The target was a bacterial carrier domain-containing protein, possibly a single domain of it.

Target sequence: MTEQEIRQILLDALENLFEIDVSQVSGSTHLYEDLEIDSIDAIDLIDHIKRQTGHKLQAEDFRAVRTIDDVVAAVLNKAEQV

Starting minibinder sequence: SAVEREIAELIEVALVVARIQMELVSARSEREQIARKIVRKFGGHLEKNYPPRYLPLVERAVEELRERLARLIEEVAEADANQ

A model of the two together, with the target as the first chain:
């Protein structure tokens, strides 16, 4: 699974789960400060990523995550552990 | 049980994100508002996603999260004071 495929899955989630306008979202966009993602949104996002990629992000994976690029990197890292 | 492990992991995710949110603000009152909102939404999320027979477990989980968020507020405040 490629970085771009993961990025598209994430952008689709932001749009479909949270009704966020993704036209202005970039890799440097901050989840919490810019998109106002809260704890429950993060839980829903983790569930979505698991369904689409087969990889379940854990709390530990999210500790350093701040931006869209950080989420993509976390998923890629989880995938490489297989 | 599998349900208990699932809820425990949800608590951990909520706490990781809560710390990030609390670190973005400096006032104790703002951090308390963050905690109250998280507890309310977490309870609603669990009630939506688990059948009524799990209500005692859901109630215990919400109370555990409330207690851990209260401690988190103090931890973040101590980190600020040590700078």
């Amino acid at each position: 699974m490629t970085e771009q495929e993961i990025r598209q899955i994430l952008l689709d989630a932001l749009e479909n789960l949270f009704e966020i306008d993704v036209s202005q979202v970039s890799g440097s966009t901050h989840l919490y400060e810019d998109l106002e993602i809260d704890s429950i949104d993060a839980i829903d996002l983790i569930d979505h990523i698991k369904r689409q990629t087969g990889h379940k992000l854990q709390a530990e994976d999210f500790r350093a995550v701040r931006t869209i690029d950080d989420v993509v990197a976390a998923v890629l890292n989880k995938a490489e552990q297989v | 049980s599998a349900v208990e492990r699932e809820i425990a992991e949800l608590i951990e995710v909520a706490l990781v994100v809560a710390r990030i949110q609390m670190e973005l603000v400096s006032a104790r009152s703002e951090r308390e508002q963050i905690a109250r909102k998280i507890v309310r939404k977490f309870g609603g999320h669990l009630e939506k996603n688990y059948p009524p027979r799990y209500l005692p477990l859901v109630e215990r989980a919400v109370e555990e999260l409330r207690e851990r968020l209260a401690r988190l507020i103090e931890e973040v405040a101590e980190a600020d004071a040590n700078q």

All structures were predicted, and every statement about binding was inferred from them rather than measured.

In round 1, the replacement K41R in the binder's second helix made predicted binding much stronger. Lys41 had formed a salt bridge with target Asp38. Arg41 kept it, added another to target Asp41 and rested against target Ile40, while binder Ala18 gained a backbone hydrogen bond to target Ser39. The broad guanidinium group of arginine probably spanned the neighboring carboxylates better than the amine of lysine could. This variant became the baseline.

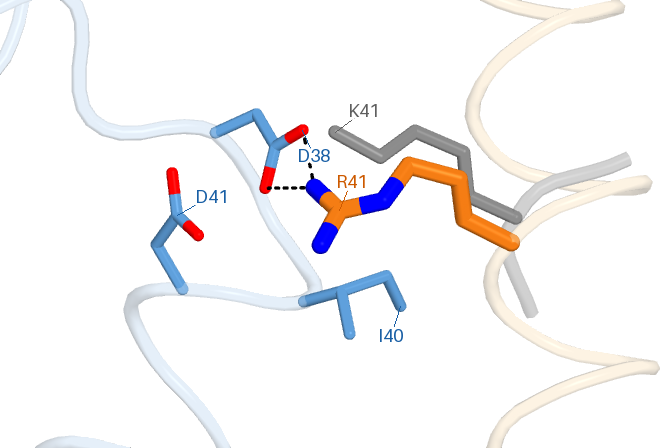
K41R beside target Asp38, Ile40 and Asp41, with the old side chain in gray, the new one in orange and target residues in blue. Here and below, any dashes link polar atoms that lie close in one sampled model; a bond that most other predictions lack is treated as absent in the text.

Round 2 tested I38L, also in the second helix, and predicted binding was essentially unchanged. Ile38 had touched target Ser39, and Leu38 reached target Ile40 as well. The two hydrophobic isomers appeared to serve about equally despite the added contact, and Ile38 was retained.

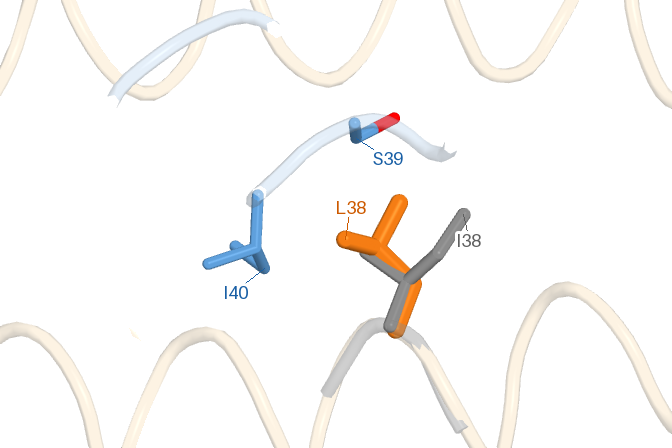
I38L with target Ser39 and Ile40.

E9Y/L10I/V13G, in round 3, scored far below the baseline and was dropped. In the binder's first helix, Glu9 had lain against target Gln58 and hydrogen-bonded to the backbone of target Ala59. Leu10 had met target Ile43, and Val13 had covered target Ile43, Ile46 and Ala59. The variant could not be placed reliably on the target. Glycine plausibly left the hydrophobic patch uncovered and loosened the helix, but the three effects could not be separated.

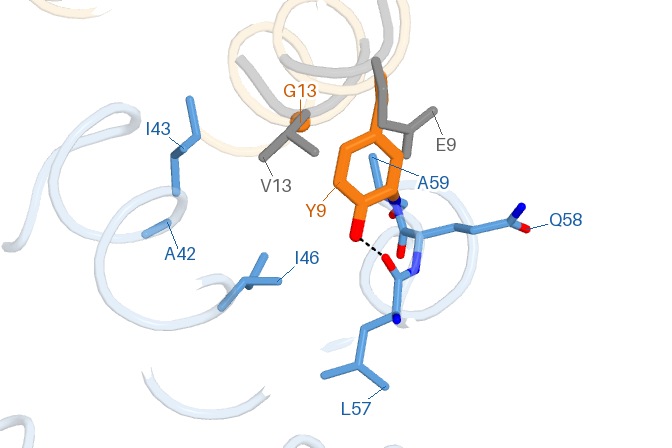
E9Y and V13G near target Ile43, Ile46, Gln58 and Ala59.

Round 4 combined E9I/Q21I/F42I, which the model judged much less likely to bind. Besides the contacts of Glu9, the baseline had first-helix Gln21 against target Asp38 and second-helix Phe42 against target Ile40 and Ile43. No dependable binding arrangement emerged for the variant. Isoleucine offers neither the hydrogen-bonding side chain of glutamate nor the broad face of phenylalanine, and either loss may have contributed. The set was discarded.

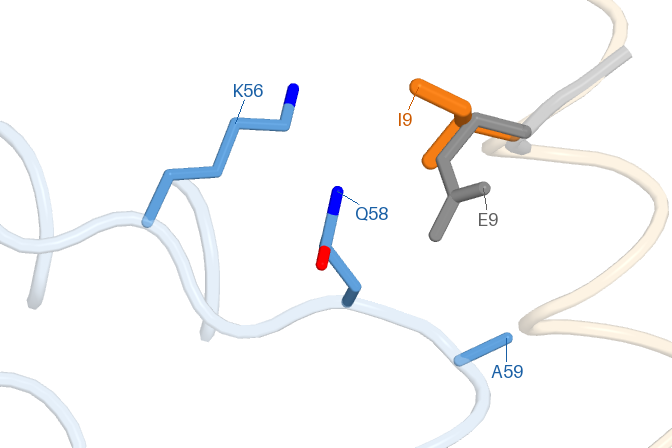
E9I near target Lys56, Gln58 and Ala59, with the variant superimposed on the earlier design's pose.

In round 5, L24K in the first helix was predicted to diminish binding. Leu24 had contacted target Tyr32 and Glu33, whereas Lys24 formed a salt bridge with Glu33 and no longer touched the tyrosine. The new charge pair apparently did not make up for the nonpolar fit of leucine, which stayed in the baseline.

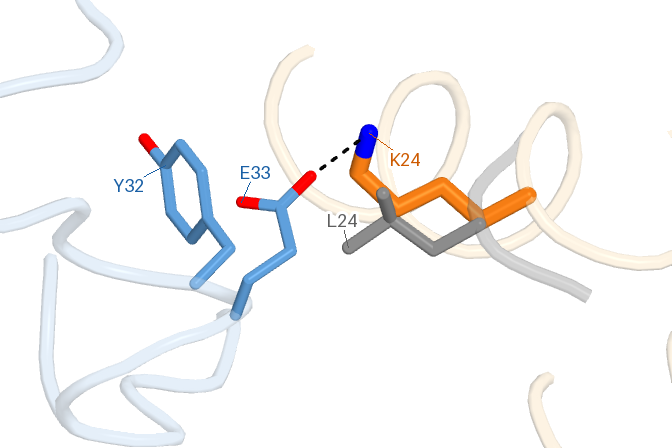
L24K with target Tyr32 and Glu33.

I20E, a turn earlier in that helix, scored about level with the baseline in round 6 and was not adopted. Like Ile20, Glu20 lay against target Tyr32 and Arg66, and it added a salt bridge to the arginine. Elsewhere, binder His45 lost contact with target Ile40. That loss, or the cost of stripping water from a carboxylate, may have offset the electrostatic gain.

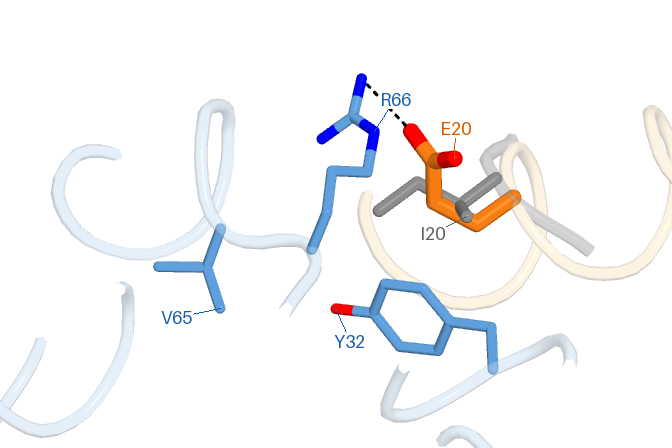
I20E among target Tyr32, Val65 and Arg66.

With A14G in round 7, predicted binding was weaker. This first-helix position kept its backbone hydrogen bond to target Ser39, but binder Ala18 lost its own bond to that serine, and binder Phe42 came away from target Ile43. Glycine favors helices less than alanine does, so added flexibility may have unsettled the surrounding interface. Ala14 was kept.

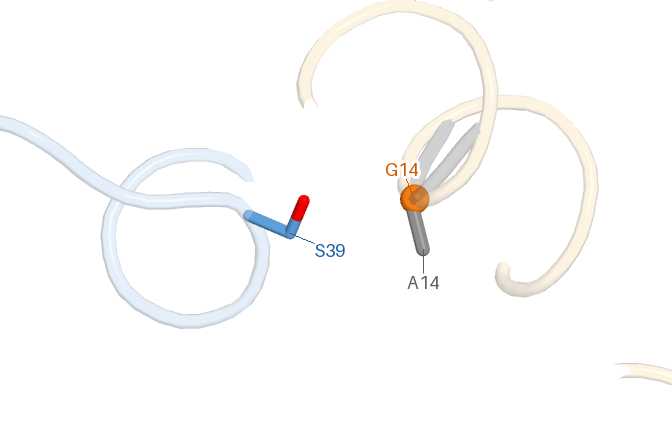
A14G next to target Ser39.

Round 8 introduced P56R in the third helix and made no appreciable difference to predicted binding. Neither proline nor arginine held a consistent contact with the target, as expected of a position outside the interface. The baseline stayed as it was.

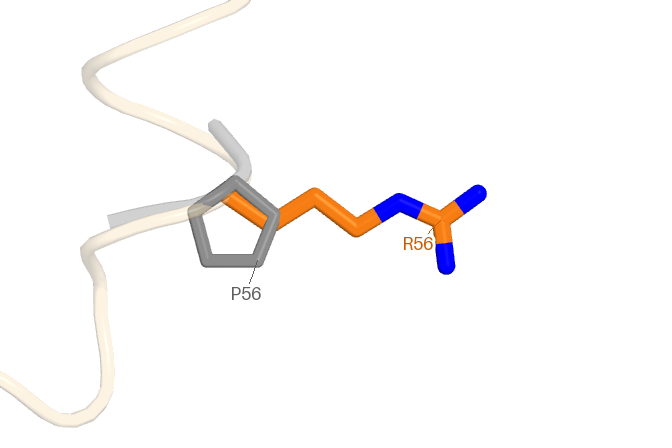
P56R, with no target residue near enough to be drawn.

Round 9 tested L24F, which left the design much less likely to bind, by the model. Phe24 still met target Glu33 but lacked the contact that leucine had made with target Tyr32. Lysine had lost the same contact, suggesting that the shape of leucine mattered and that hydrophobicity alone was insufficient. The contacts did not explain why phenylalanine carried the larger penalty. Leu24 again remained.

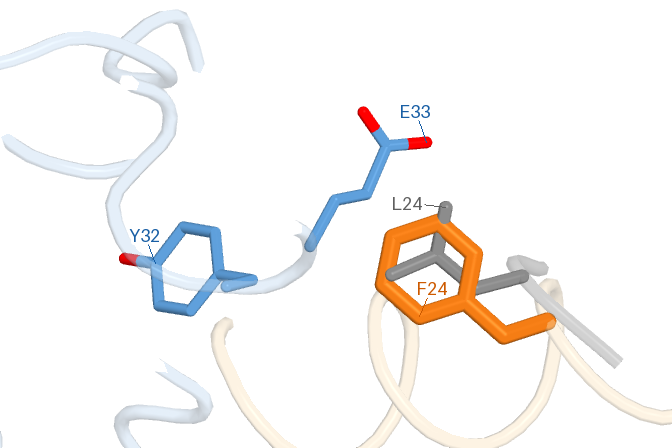
L24F beside target Tyr32 and Glu33.

In round 10, Q21M in the first helix was predicted to boost binding. Met21 lay against target Asp38 as Gln21 had, and binder Val17 lost its contact with that aspartate, so the contacts gave no clear reason for the gain. Methionine has a similar reach to glutamine without the polar amide, and it may have been easier to bury partially. The replacement joined K41R in the baseline.

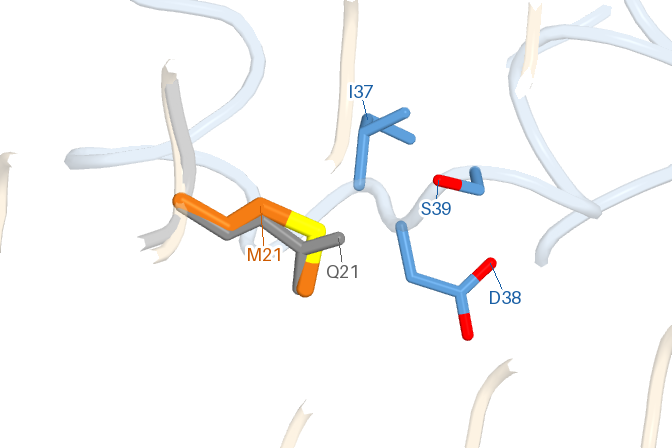
Q21M with target Ile37, Asp38 and Ser39.

I20M/R41K/F42M followed in round 11 and gave much weaker predicted binding. In the baseline, Ile20 had contacted target Tyr32 and Arg66, Arg41 had bridged target Asp38 and Asp41, and Phe42 had covered target Ile40 and Ile43. The model found no convincing placement for the variant. Returning to lysine undid the favorable change of round 1 and probably contributed, while the share of the two flexible methionines was unknown. None was carried forward.

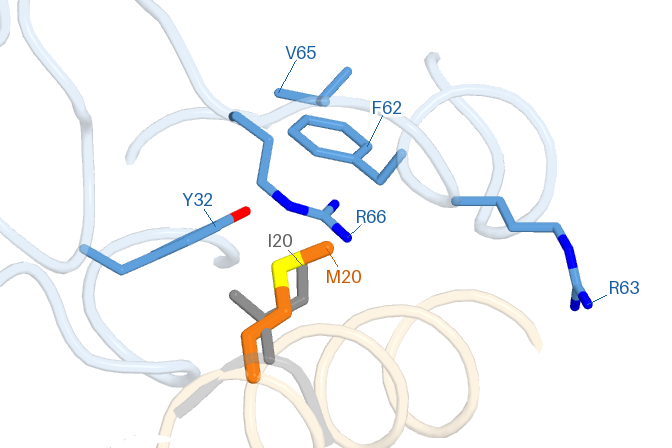
I20M near target Tyr32, Phe62, Arg63 and Arg66.

Round 12 tested M22F/E30A/G43A, which scored far below the baseline and was set aside. Binder position 22 in the first helix and positions 30 and 43 in the second made no lasting target contact before or after, yet binder Phe42 lost its contact with target Ile43. A shift in how the binder's helices packed together was possible, although the contacts alone did not account for so large a drop.

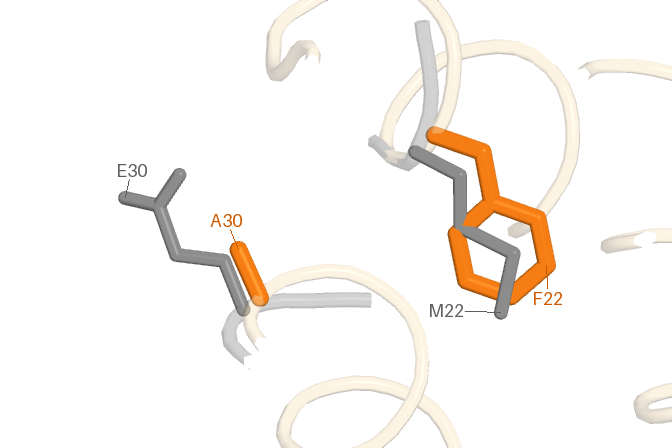
M22F and E30A, with no target residue within drawing range.

V13E/M21Y/L24R, in round 13, was predicted to diminish binding sharply. Val13 had occupied the patch formed by target Ile43, Ile46 and Ala59, Met21 had met target Asp38, and Leu24 had met target Glu33. The modelled complex was too uncertain to assign new contacts. A carboxylate facing the nonpolar patch was one likely liability, though the bulkier tyrosine and the charged arginine could also have interfered. The baseline was retained.

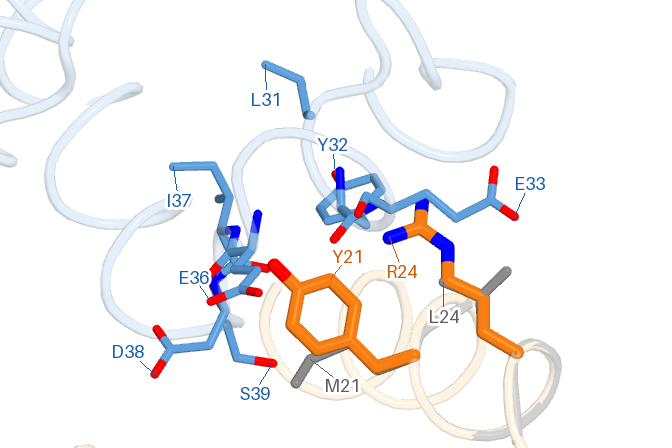
M21Y and L24R near target Tyr32, Glu33, Ile37 and Asp38, with the variant overlaid on the earlier design's pose.

In round 14, V17M in the first helix made the design less likely to bind, by the model. Val17 had sat against target Tyr32 and Ser39, while Met17 kept the serine and traded the tyrosine for target Ala42. Target Tyr32 also lost contact with binder Ile20 and met binder Met21 instead. The longer side chain seemed to rearrange packing that suited compact valine, and it was not kept.

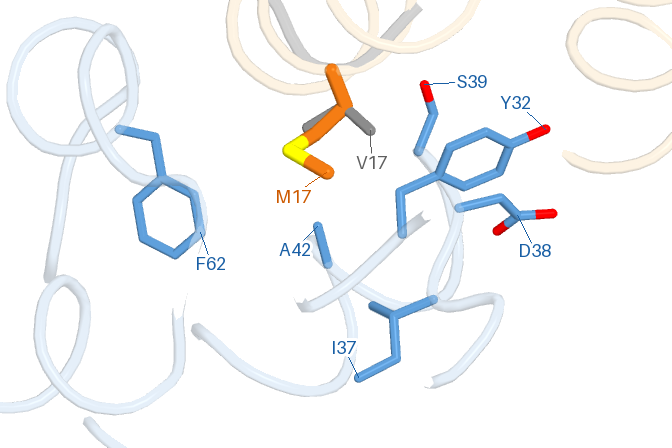
V17M among target Tyr32, Ser39, Ala42 and Phe62.

Round 15 placed E12W in the first helix, and predicted binding became far weaker. Glu12 had only grazed target Ala59, and the tryptophan variant had no well-defined position on the target. So marginal a contact did not explain the result. The large indole may have crowded the rim of the interface, or the lost charge may have mattered to the binder itself. Glu12 stayed.

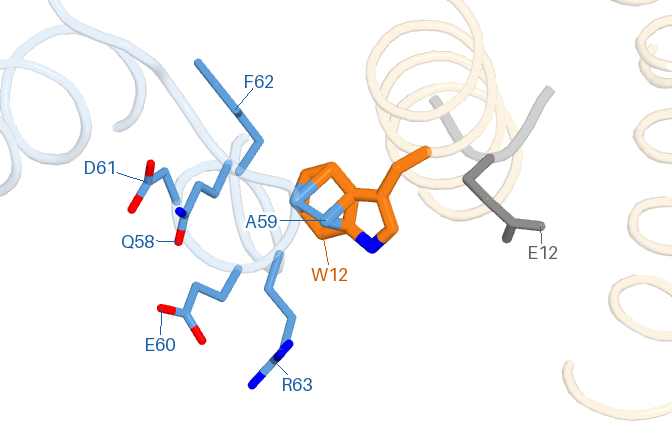
E12W alongside the target segment from Gln58 to Arg63.

S29E, in round 16, scored on a par with the baseline and was not taken up. Neither side chain at this second-helix position engaged the target consistently, so the added negative charge presumably faced solvent.

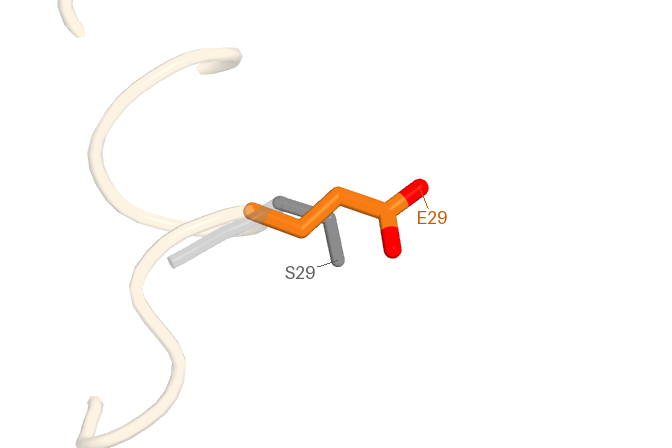
S29E, with no target residue close enough to appear.

Round 17 tested V13L, which scored below the baseline. Leu13 preserved the contacts of valine with target Ile43, Ile46 and Ala59 and also reached target Phe62. However, binder Glu9 left target Gln58, lost its hydrogen bond to the backbone of target Ala59 and formed a salt bridge with target Lys56. The extra bulk may have displaced this part of the first helix, at a cost that the new contacts did not repay. Val13 was retained.

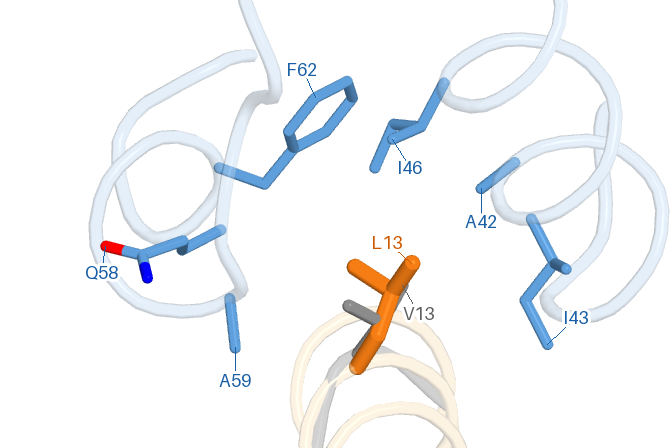
V13L with target Ile43, Ile46, Ala59 and Phe62.

With R41H in round 18, predicted binding was much weaker. In the second helix, Arg41 had formed salt bridges with target Asp38 and Asp41 and rested against target Ile40, whereas the model could not settle on how the histidine variant met the target. Histidine is shorter than arginine or lysine and mostly uncharged at neutral pH. Together with round 1, this suggested that the two aspartates were best served by a long, positively charged side chain able to engage both at once. Arg41 remained in the baseline.

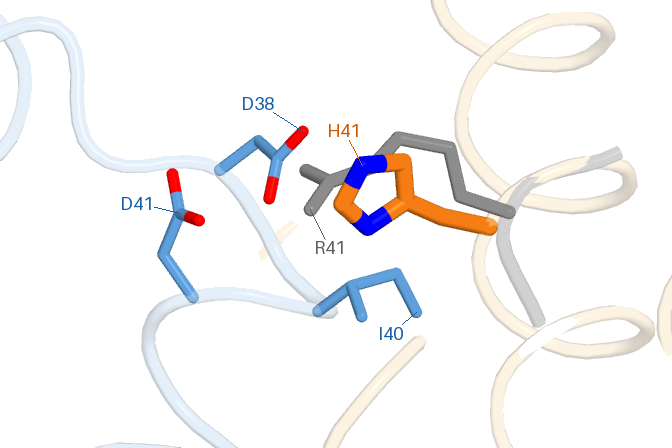
R41H near target Asp38, Ile40 and Asp41, with the variant superimposed on the earlier design's pose.

Round 19 combined L10Q/K37T/G44P, and the model rated the variant more likely to bind. In the first helix, Gln10 lay against target Ile43 as leucine had. In the second, Thr37 only brushed target Asp38, like the lysine before it, and neither Gly44 nor Pro44 made a persistent target contact. The neighboring binder His45 gained a hydrogen bond to target Asp44. Proline restricts the backbone and may have repositioned that histidine, but no replacement was tested alone, so none could be credited. All three entered the baseline.

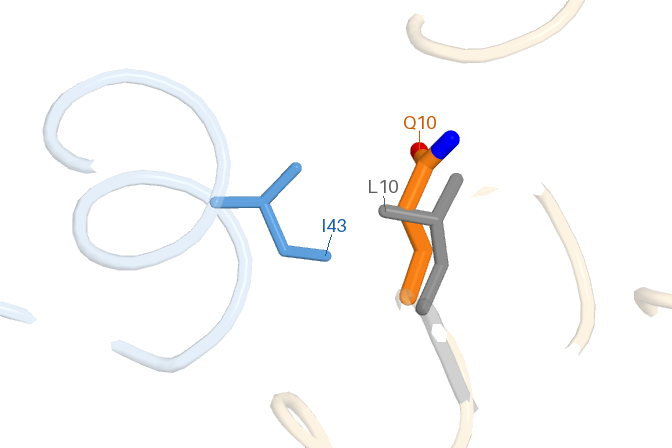
L10Q next to target Ile43.

The best design overall carried L10Q/Q21M/K37T/K41R/G44P. Its predicted binding was much stronger than that of the starting design, and its interface was modelled with confidence.

Final sequence: SAVEREIAEQIEVALVVARIMMELVSARSEREQIARTIVRRFGPHLEKNYPPRYLPLVERAVEELRERLARLIEEVAEADANQ

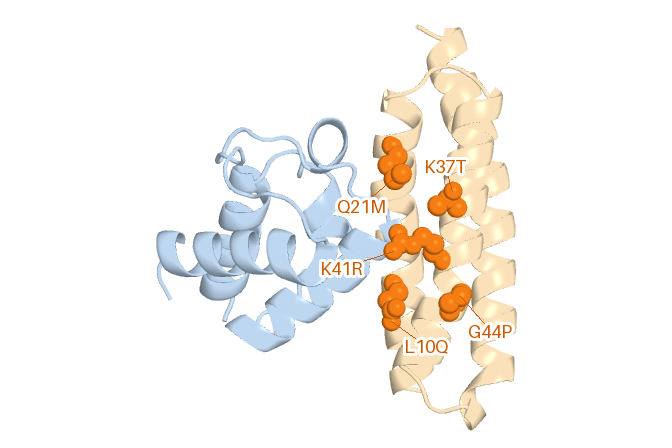
The whole final complex, with the target in pale blue, the binder in pale orange and side chains that differ from the start as orange spheres.

Taken together, the predictions favored a binder whose first helix presented closely fitted aliphatic side chains. Val13 covered target Ile43, Ile46 and Ala59, Val16 met target Ala59, Phe62 and Arg63, and Val17 and Ile20 lay against target Tyr32. Methionine was preferred to glutamine at binder position 21, and leucine to lysine or phenylalanine at position 24. Hydrogen bonds accompanied this packing, from binder Glu9 to the backbone of target Ala59 and from the backbone at binder Ala14 and Ala18 to target Ser39. On the second helix, the clearest preference was for Arg41, which paired with target Asp38 and Asp41. Beside it, binder Phe42 and His45 laid their rings over target Ile40 and Ile43, and the histidine bonded to target Asp44.

The predictions disfavored longer side chains at binder positions 13 and 17, glycine at 14, tryptophan at 12, and lysine or histidine at 41. Leucine at 38 and glutamate at 20 were tolerated without benefit, so an added contact or salt bridge was no assurance of stronger predicted binding. Positions away from the target also called for care: single replacements at 29 and 56 were neutral, but the combined change at 22, 30 and 43 was strongly disfavored.